Client: An aspartate sits beside a glutamate in a loop of my target, the ribonuclease VapC from Hyphomicrobiales, and a helical minibinder of 88 residues is modelled against it.

The target sequence is MVIDTSAVVAILRSEPEAPRLERALVSDPIRLIPATCVLEARMVLVSRRGEHALAEIDLWLRKIEADIIPVDSELVDLATQGWLTYGKGHHPAPMNFADCLSYALAKRADEPLLFVGKDFSQTDIEAA

The starting binder is MSEPIRRAFRRLKEAAREDPEFRRHFERVVRLAVGEEAAEAFRRKVESDDESFFAFAFAAMREIKKKARKDEAFADFFLEKVVKPLAQ

A model of the two together, with the target as the first chain:
């Protein structure tokens, strides 16, 4: 699976979706996360709970053995195609900047995406 | 196929070759999620070259994950007998 920022935040904030997300995550031997989603999750959680959240995120990523995937030109090309199809001004439930990279990684890896909310629900990505 | 995914399938192949109990459990997972022909193919592919096994494992894992989303008892078996042992 590919892990979107929305799933990381939901799990680490113990949101109502967290039990479902954790079950899906532990049941997949493949766990990919875009490097941009790690940064976005850090920014969200530090803004909410202060700098203590950095250590918690890092420990959690190590515990789940997530592979942090760098952004390269191929991923950017796929993210651009996703934005042209599902981005703001192109779709009723538009993907933002970070969503486009989660989408692109899921397309490139041919893996389902773990997320919460509606940003991906009307895309061609398989939900994990 | 990206290197993280290749690494996961290499671990799967090695576990299936080294542990007969793990091999039987994964074969059962393939049979239940994909079918008898895929279980027979697994028995041949686990002894083949890495690229042939990775192609097989990629296709089989998609069907396994689809079934696990729909069938809680299957998902529990897959987690306990395949996913957890691979993490060690």

Consultant: That is target Asp110, whose acidic loop borders a nonpolar patch around Pro29, Ile30 and Leu32. Every structure and binding effect we discuss comes from computation, not measurement. Each binder mutant is compared with the template, meaning the best design so far.

Client: What about isoleucine 5 to proline with alanine 8 to tyrosine? Ile5 rests on target Ile30 and Ala109, and Ala8 grazes Ile30.

Consultant: The pair is predicted to weaken binding, and no reliable bound arrangement emerges. Proline may disturb the first helix, or tyrosine may crowd the interface, but their effects cannot be separated.

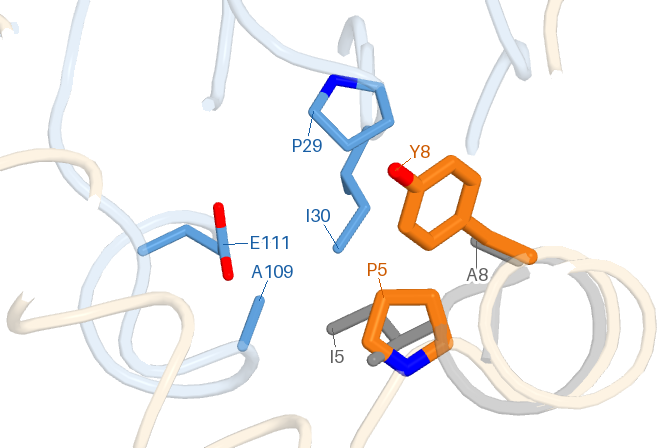
Isoleucine 5 to proline and alanine 8 to tyrosine are overlaid on the template's pose near target Pro29, Ile30, Ala109 and Glu111, with old side chains gray, new ones orange and target residues blue. These views use one predicted model apiece and draw its polar contacts as dashes; the text follows the consensus of the predictions, so the two can differ.

Client: And glutamate 72 to tryptophan? Glu72 lies against target Arg23 in a salt bridge.

Consultant: Predicted affinity decreases, and the binder's placement becomes uncertain. A bulky neutral ring cannot replace the charge pair, which may be the reason.

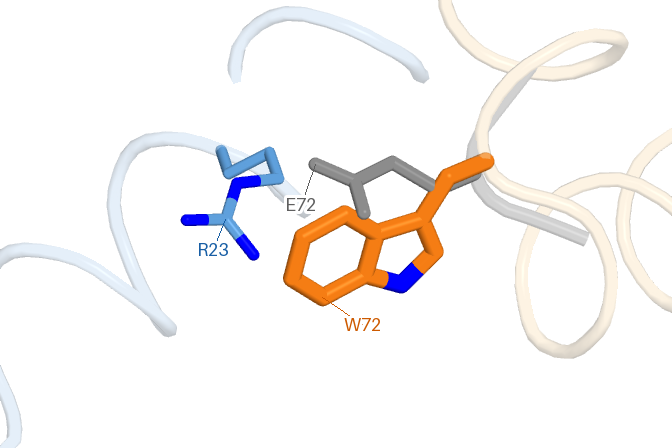
Glutamate 72 to tryptophan is shown beside target Arg23.

Client: Binder Lys66 only brushes target Glu126. How does lysine 66 to glycine fare?

Consultant: It is disfavored by the calculation, with no dependable pose. So faint a contact explains little, but glycine's flexibility could loosen the fourth helix, which carries several interface residues.

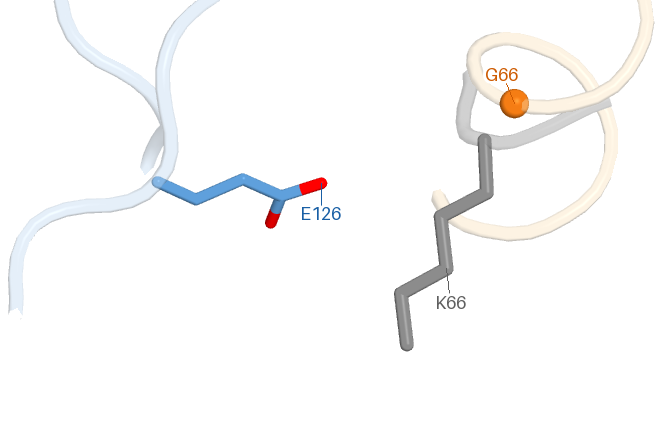
Lysine 66 to glycine appears with target Glu126.

Client: What of arginine 62 to glutamate? Arg62 forms a salt bridge with target Asp110.

Consultant: This is predicted to impair binding severely, leaving no trustworthy model of the complex. The reversed charge probably repels the acidic loop.

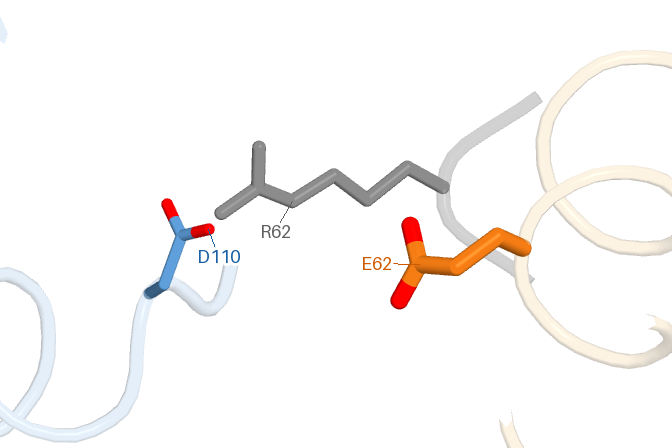
Arginine 62 to glutamate is drawn next to target Asp110.

Client: Suppose we combine lysine 65 to tyrosine with valine 83 to phenylalanine. Lys65 pairs with target Asp28 and Glu111, while Val83 sits against target Ser27 and Pro29.

Consultant: Predicted affinity decreases sharply, and the binder cannot be placed with confidence. Losing two salt bridges, adding two large rings, or both could be responsible. The starting design remains the template.

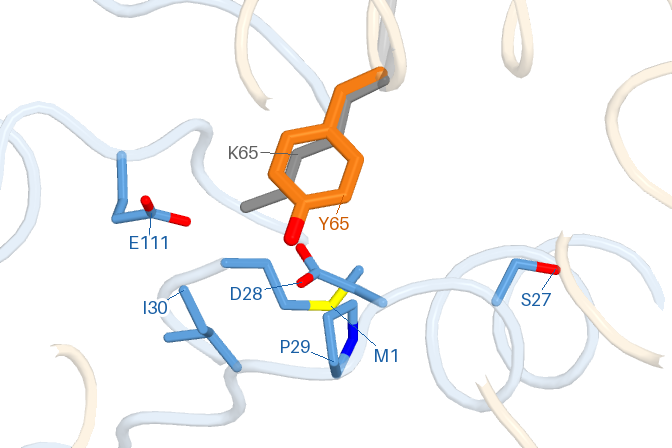
Lysine 65 to tyrosine is overlaid on the template's pose near target Ser27, Asp28, Pro29 and Glu111.

Client: How about alanine 87 to leucine? Ala87, in a binder loop, just reaches target Glu65.

Consultant: The calculation favors it, so this mutant becomes the template. Leu87 lightly touches target Pro29, Arg31 and Glu65. It may cover more surface, though such glancing contacts are a thin explanation.

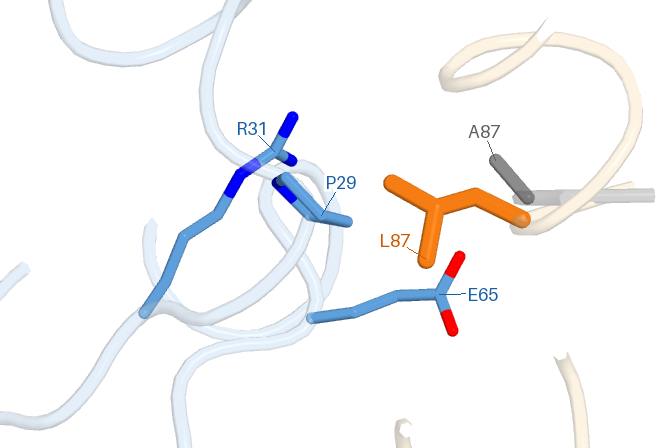
Alanine 87 to leucine is shown with target Pro29, Arg31 and Glu65.

Client: Binder Arg11 makes a salt bridge to that same Glu65. What happens with arginine 11 to histidine?

Consultant: It is predicted to weaken binding, and Arg11 stays. His11 keeps no lasting target contact, presumably because it is shorter and mostly uncharged.

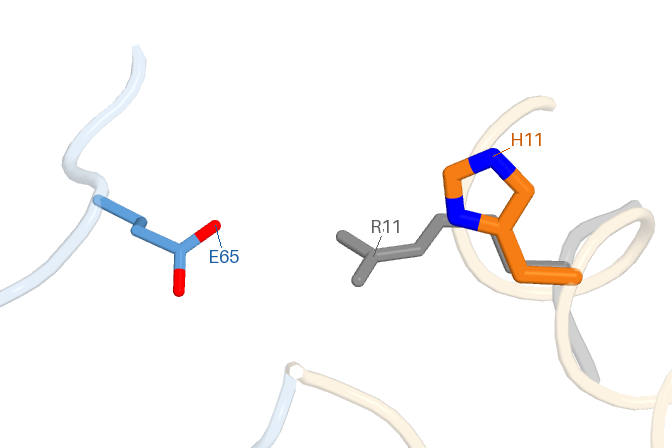
Arginine 11 to histidine appears beside target Glu65.

Client: And serine 2 to isoleucine? Ser2 lies in a loop with no consistent hold on the target.

Consultant: Predicted affinity increases, and Ile2 joins the template. It lies against target Arg108, probably using the nonpolar stretch of that side chain. Elsewhere, binder Leu87 settles onto target Glu65.

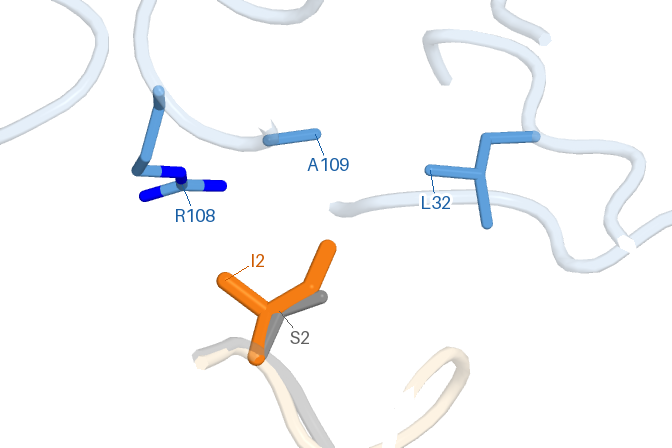
Serine 2 to isoleucine is drawn with target Leu32, Arg108 and Ala109.

Client: What does arginine 62 to lysine do? In this template, Arg62 has both a salt bridge to target Asp110 and a hydrogen bond to its backbone.

Consultant: The mutation is predicted to strengthen binding and is carried forward. Lys62 makes the same two interactions, so the contacts do not explain the gain. Unlike glutamate, it preserves the positive charge facing the acid.

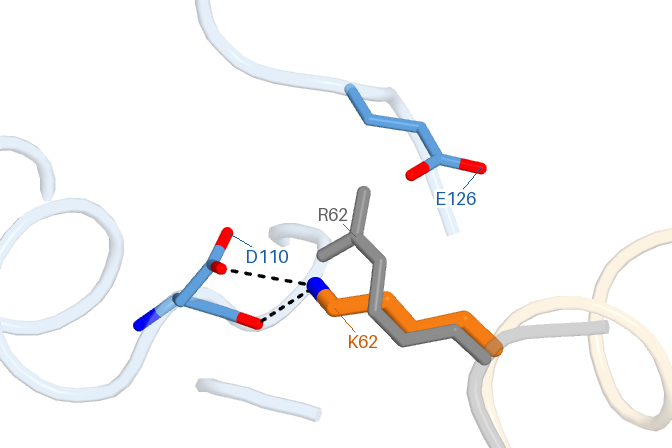
Arginine 62 to lysine is shown near target Asp110 and Glu126.

Client: Consider proline 4 to arginine with phenylalanine 58 to arginine. Pro4 rests on target Leu32 and Asp67, and Phe58 on target Asp110.

Consultant: Together they are disfavored by the calculation, so the template stands. Arg4 keeps proline's partners, reaches target Ile69 and pairs with Asp67, while binder Arg7 loses its own bridge to Asp67. Arg58 hydrogen bonds to the backbone of target Ala109 and pairs with Glu111. Competition for Asp67, or losing a proline suited to the start of a helix, might outweigh the new contacts, but neither mutation is isolated.

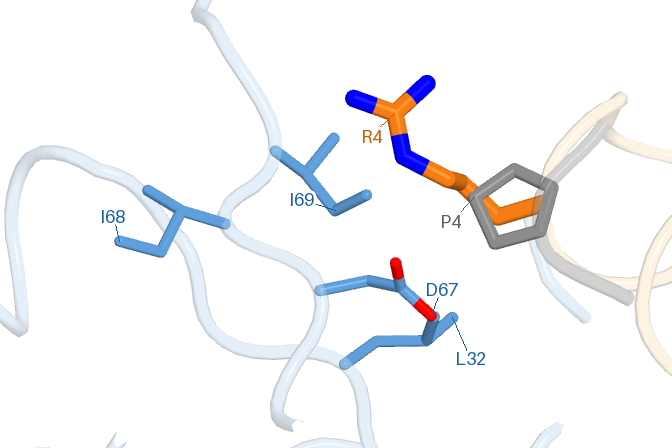
Proline 4 to arginine appears with target Leu32, Asp67, Ile68 and Ile69.

Client: What about phenylalanine 9 to tryptophan plus arginine 69 to alanine? Phe9 contacts target Ile30, and Arg69 bridges to target Glu126 and leans on Ala128.

Consultant: This mutant is predicted to impair binding and is set aside. Trp9 still meets Ile30, whereas Ala69 has no stable target partner. The lost salt bridge is a plausible cause, although the larger ring could contribute.

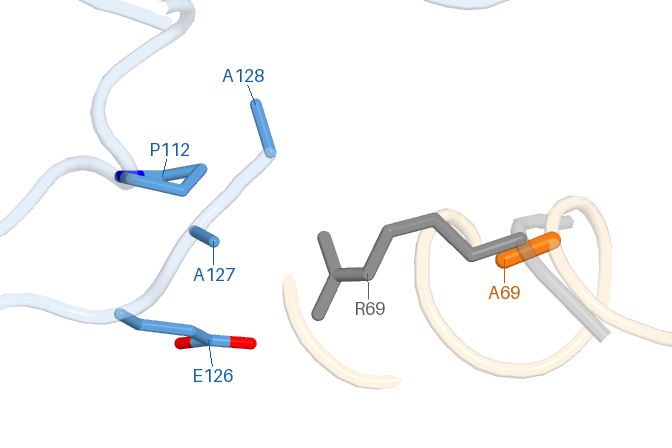
Arginine 69 to alanine is drawn with target Pro112, Glu126, Ala127 and Ala128.

Client: And histidine 25 to threonine? His25, in the binder's second helix, makes no sustained target contact.

Consultant: Predicted affinity is about the same, and the template keeps His25. Threonine does not engage the target either, which likely explains the indifference.

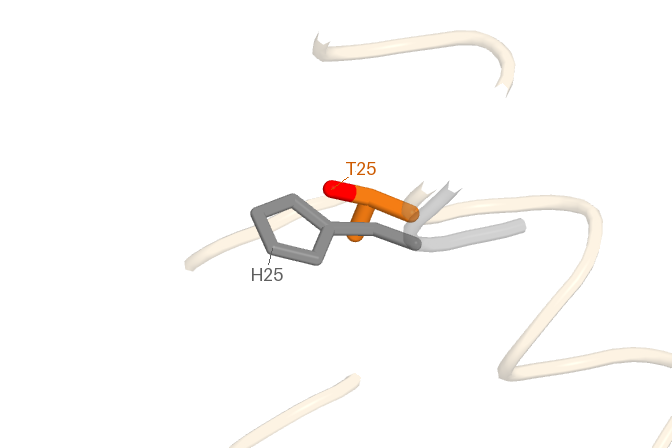
Histidine 25 to threonine is shown with no target residue near enough to draw.

Client: How does phenylalanine 58 to arginine fare alongside leucine 79 to alanine? Phe58 lies on target Asp110, and Leu79 on target Val26.

Consultant: The pair is predicted to strengthen binding greatly, and both mutations enter the template. Arg58 lies along target Asp110, hydrogen bonds to the backbones of Ala109 and Asp110, and forms a salt bridge with Glu111. Ala79 still touches Val26, and binder Val83 gains contact with target Ser27 and Asp28. Arginine plausibly suits this acidic loop better than an aromatic ring, and alanine may let the fifth helix sit closer. Since Arg58 also appears in a disfavored pair, it cannot take the credit alone.

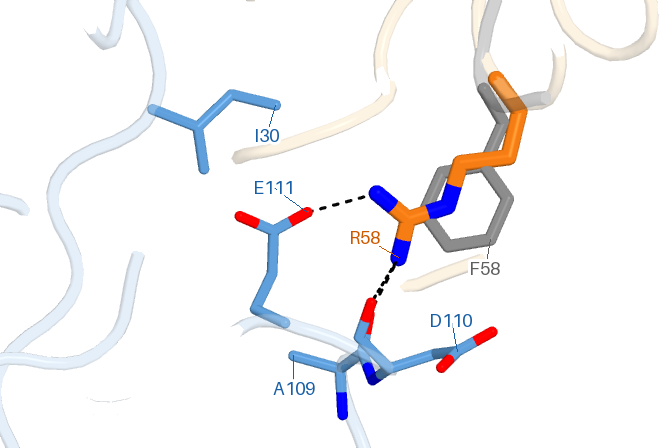
Phenylalanine 58 to arginine appears with target Ile30, Ala109, Asp110 and Glu111.

Client: What follows from lysine 62 to histidine, given Lys62's salt bridge with target Asp110?

Consultant: The calculation shows no clear preference, so Lys62 stays. His62 has no persistent target contact, and binder Arg58 loses its packing and backbone bond with Asp110. The contacts do not explain why this costs so little. Perhaps, with Arg58 supplying positive charge nearby, a neutral residue is tolerable here.

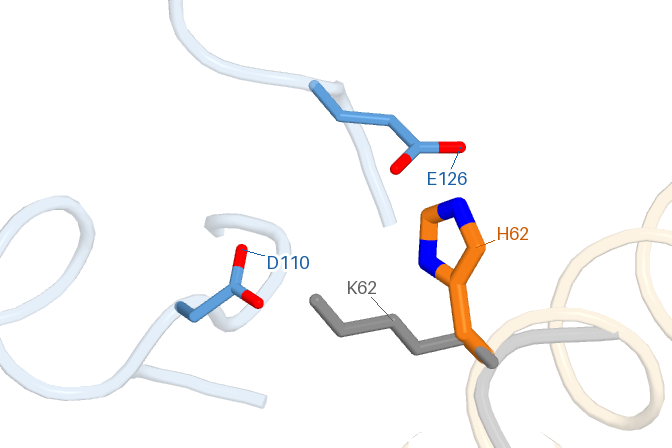
Lysine 62 to histidine is drawn near target Asp110 and Glu126.

Client: Binder Ala75 skims target Ser27. What about alanine 75 to lysine?

Consultant: Predicted binding hardly changes, and Ala75 is retained. Lys75 and binder Ala79 press on Ser27, and binder Glu72 regains its bridge to target Arg23. However, Lys75 brings a like charge near Arg23, and binder Arg58 no longer lies against target Asp110. These effects may cancel.

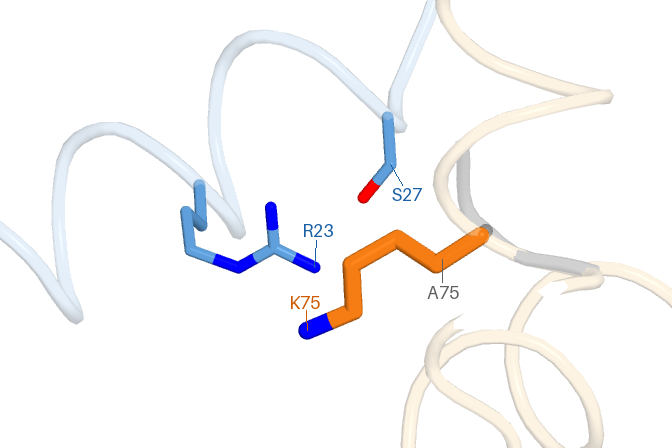
Alanine 75 to lysine is shown beside target Arg23 and Ser27.

Client: And isoleucine 2 to leucine, where Ile2 leans on target Arg108?

Consultant: Computed affinity stays roughly level, so the template keeps Ile2. Leu2 touches target Arg108 and Ala109, suggesting that either branched hydrophobic residue serves.

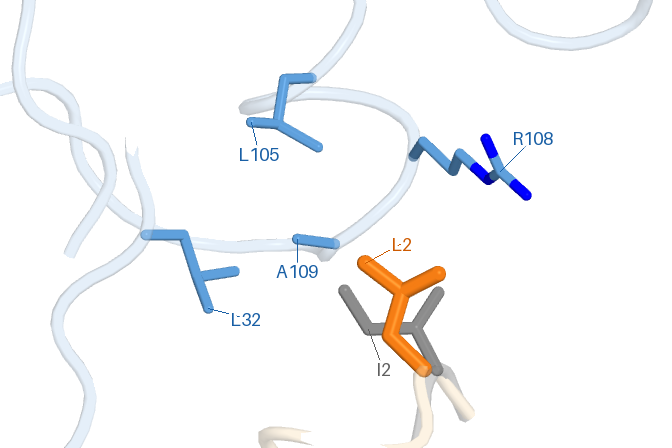
Isoleucine 2 to leucine appears with target Leu32, Leu105, Arg108 and Ala109.

Client: What of arginine 58 to lysine? Arg58 rests on target Asp110, bonds to the Ala109 and Asp110 backbones, and pairs with Glu111.

Consultant: The calculation rates them about equally, and Arg58 remains. Lys58 reproduces all those contacts, so what seems to matter is a long, positive side chain that donates hydrogen bonds.

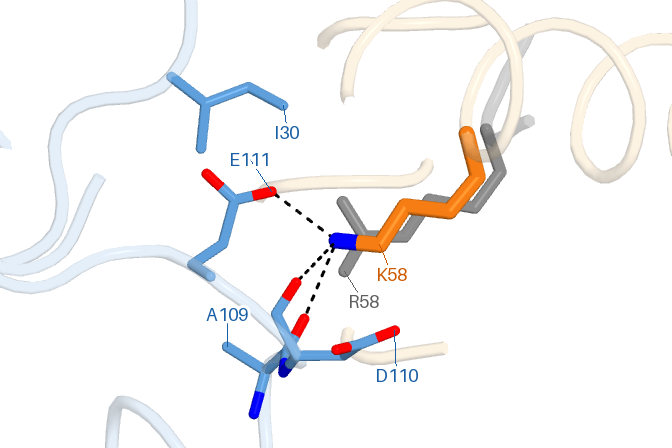
Arginine 58 to lysine is drawn with target Ile30, Ala109, Asp110 and Glu111.

Client: Which design comes out best overall?

Consultant: It carries serine 2 to isoleucine, phenylalanine 58 to arginine, arginine 62 to lysine, leucine 79 to alanine and alanine 87 to leucine. It is predicted to bind far better than the start, with a confidently modelled interface.

Its sequence is MIEPIRRAFRRLKEAAREDPEFRRHFERVVRLAVGEEAAEAFRRKVESDDESFFAFARAAMKEIKKKARKDEAFADFFAEKVVKPLLQ

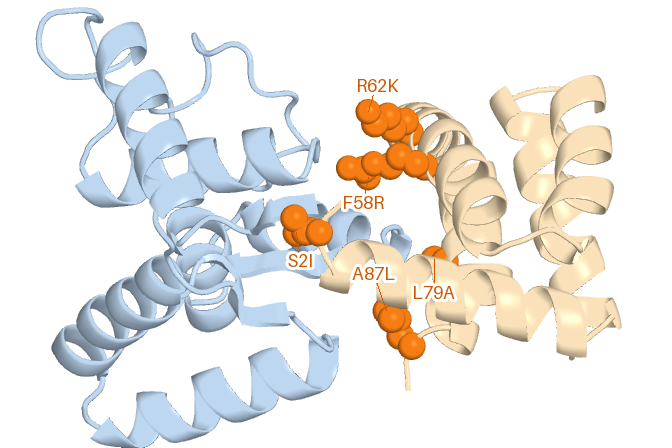
The whole complex shows the target in pale blue and the binder in pale orange, with side chains that differ from the start as orange spheres.

Client: So what does this target want from a binder?

Consultant: The predictions favor long, positive side chains facing its acids. On the binder's fourth helix, that means arginine or lysine at 58 for the target's Ala109 to Glu111 loop, Lys65 for target Asp28 and Glu111, and Arg69 for target Glu126. Lysine is preferred to arginine at 62, though histidine does about as well once Arg58 and Ala79 are present. On the first helix, Arg7 and Arg11 pair with target Asp67 and Glu65.

Nonpolar binder residues supply the rest. Pro4, Ile5 and Phe9 cover target Ile30 and Leu32, while binder Met61, Phe78 and Val83 gather around target Pro29. The calculation also favors isoleucine or leucine at binder position 2, leucine at 87, and a small alanine at 79 together with Arg58.

The predictions argue against a negative charge at binder position 62, glycine at 66, histidine at 11 and tryptophan at 72. Paired mutations also suggest caution with proline at 5, arginine at 4, larger rings at 8, 9 or 83, and giving up the salt bridges at 65 and 69.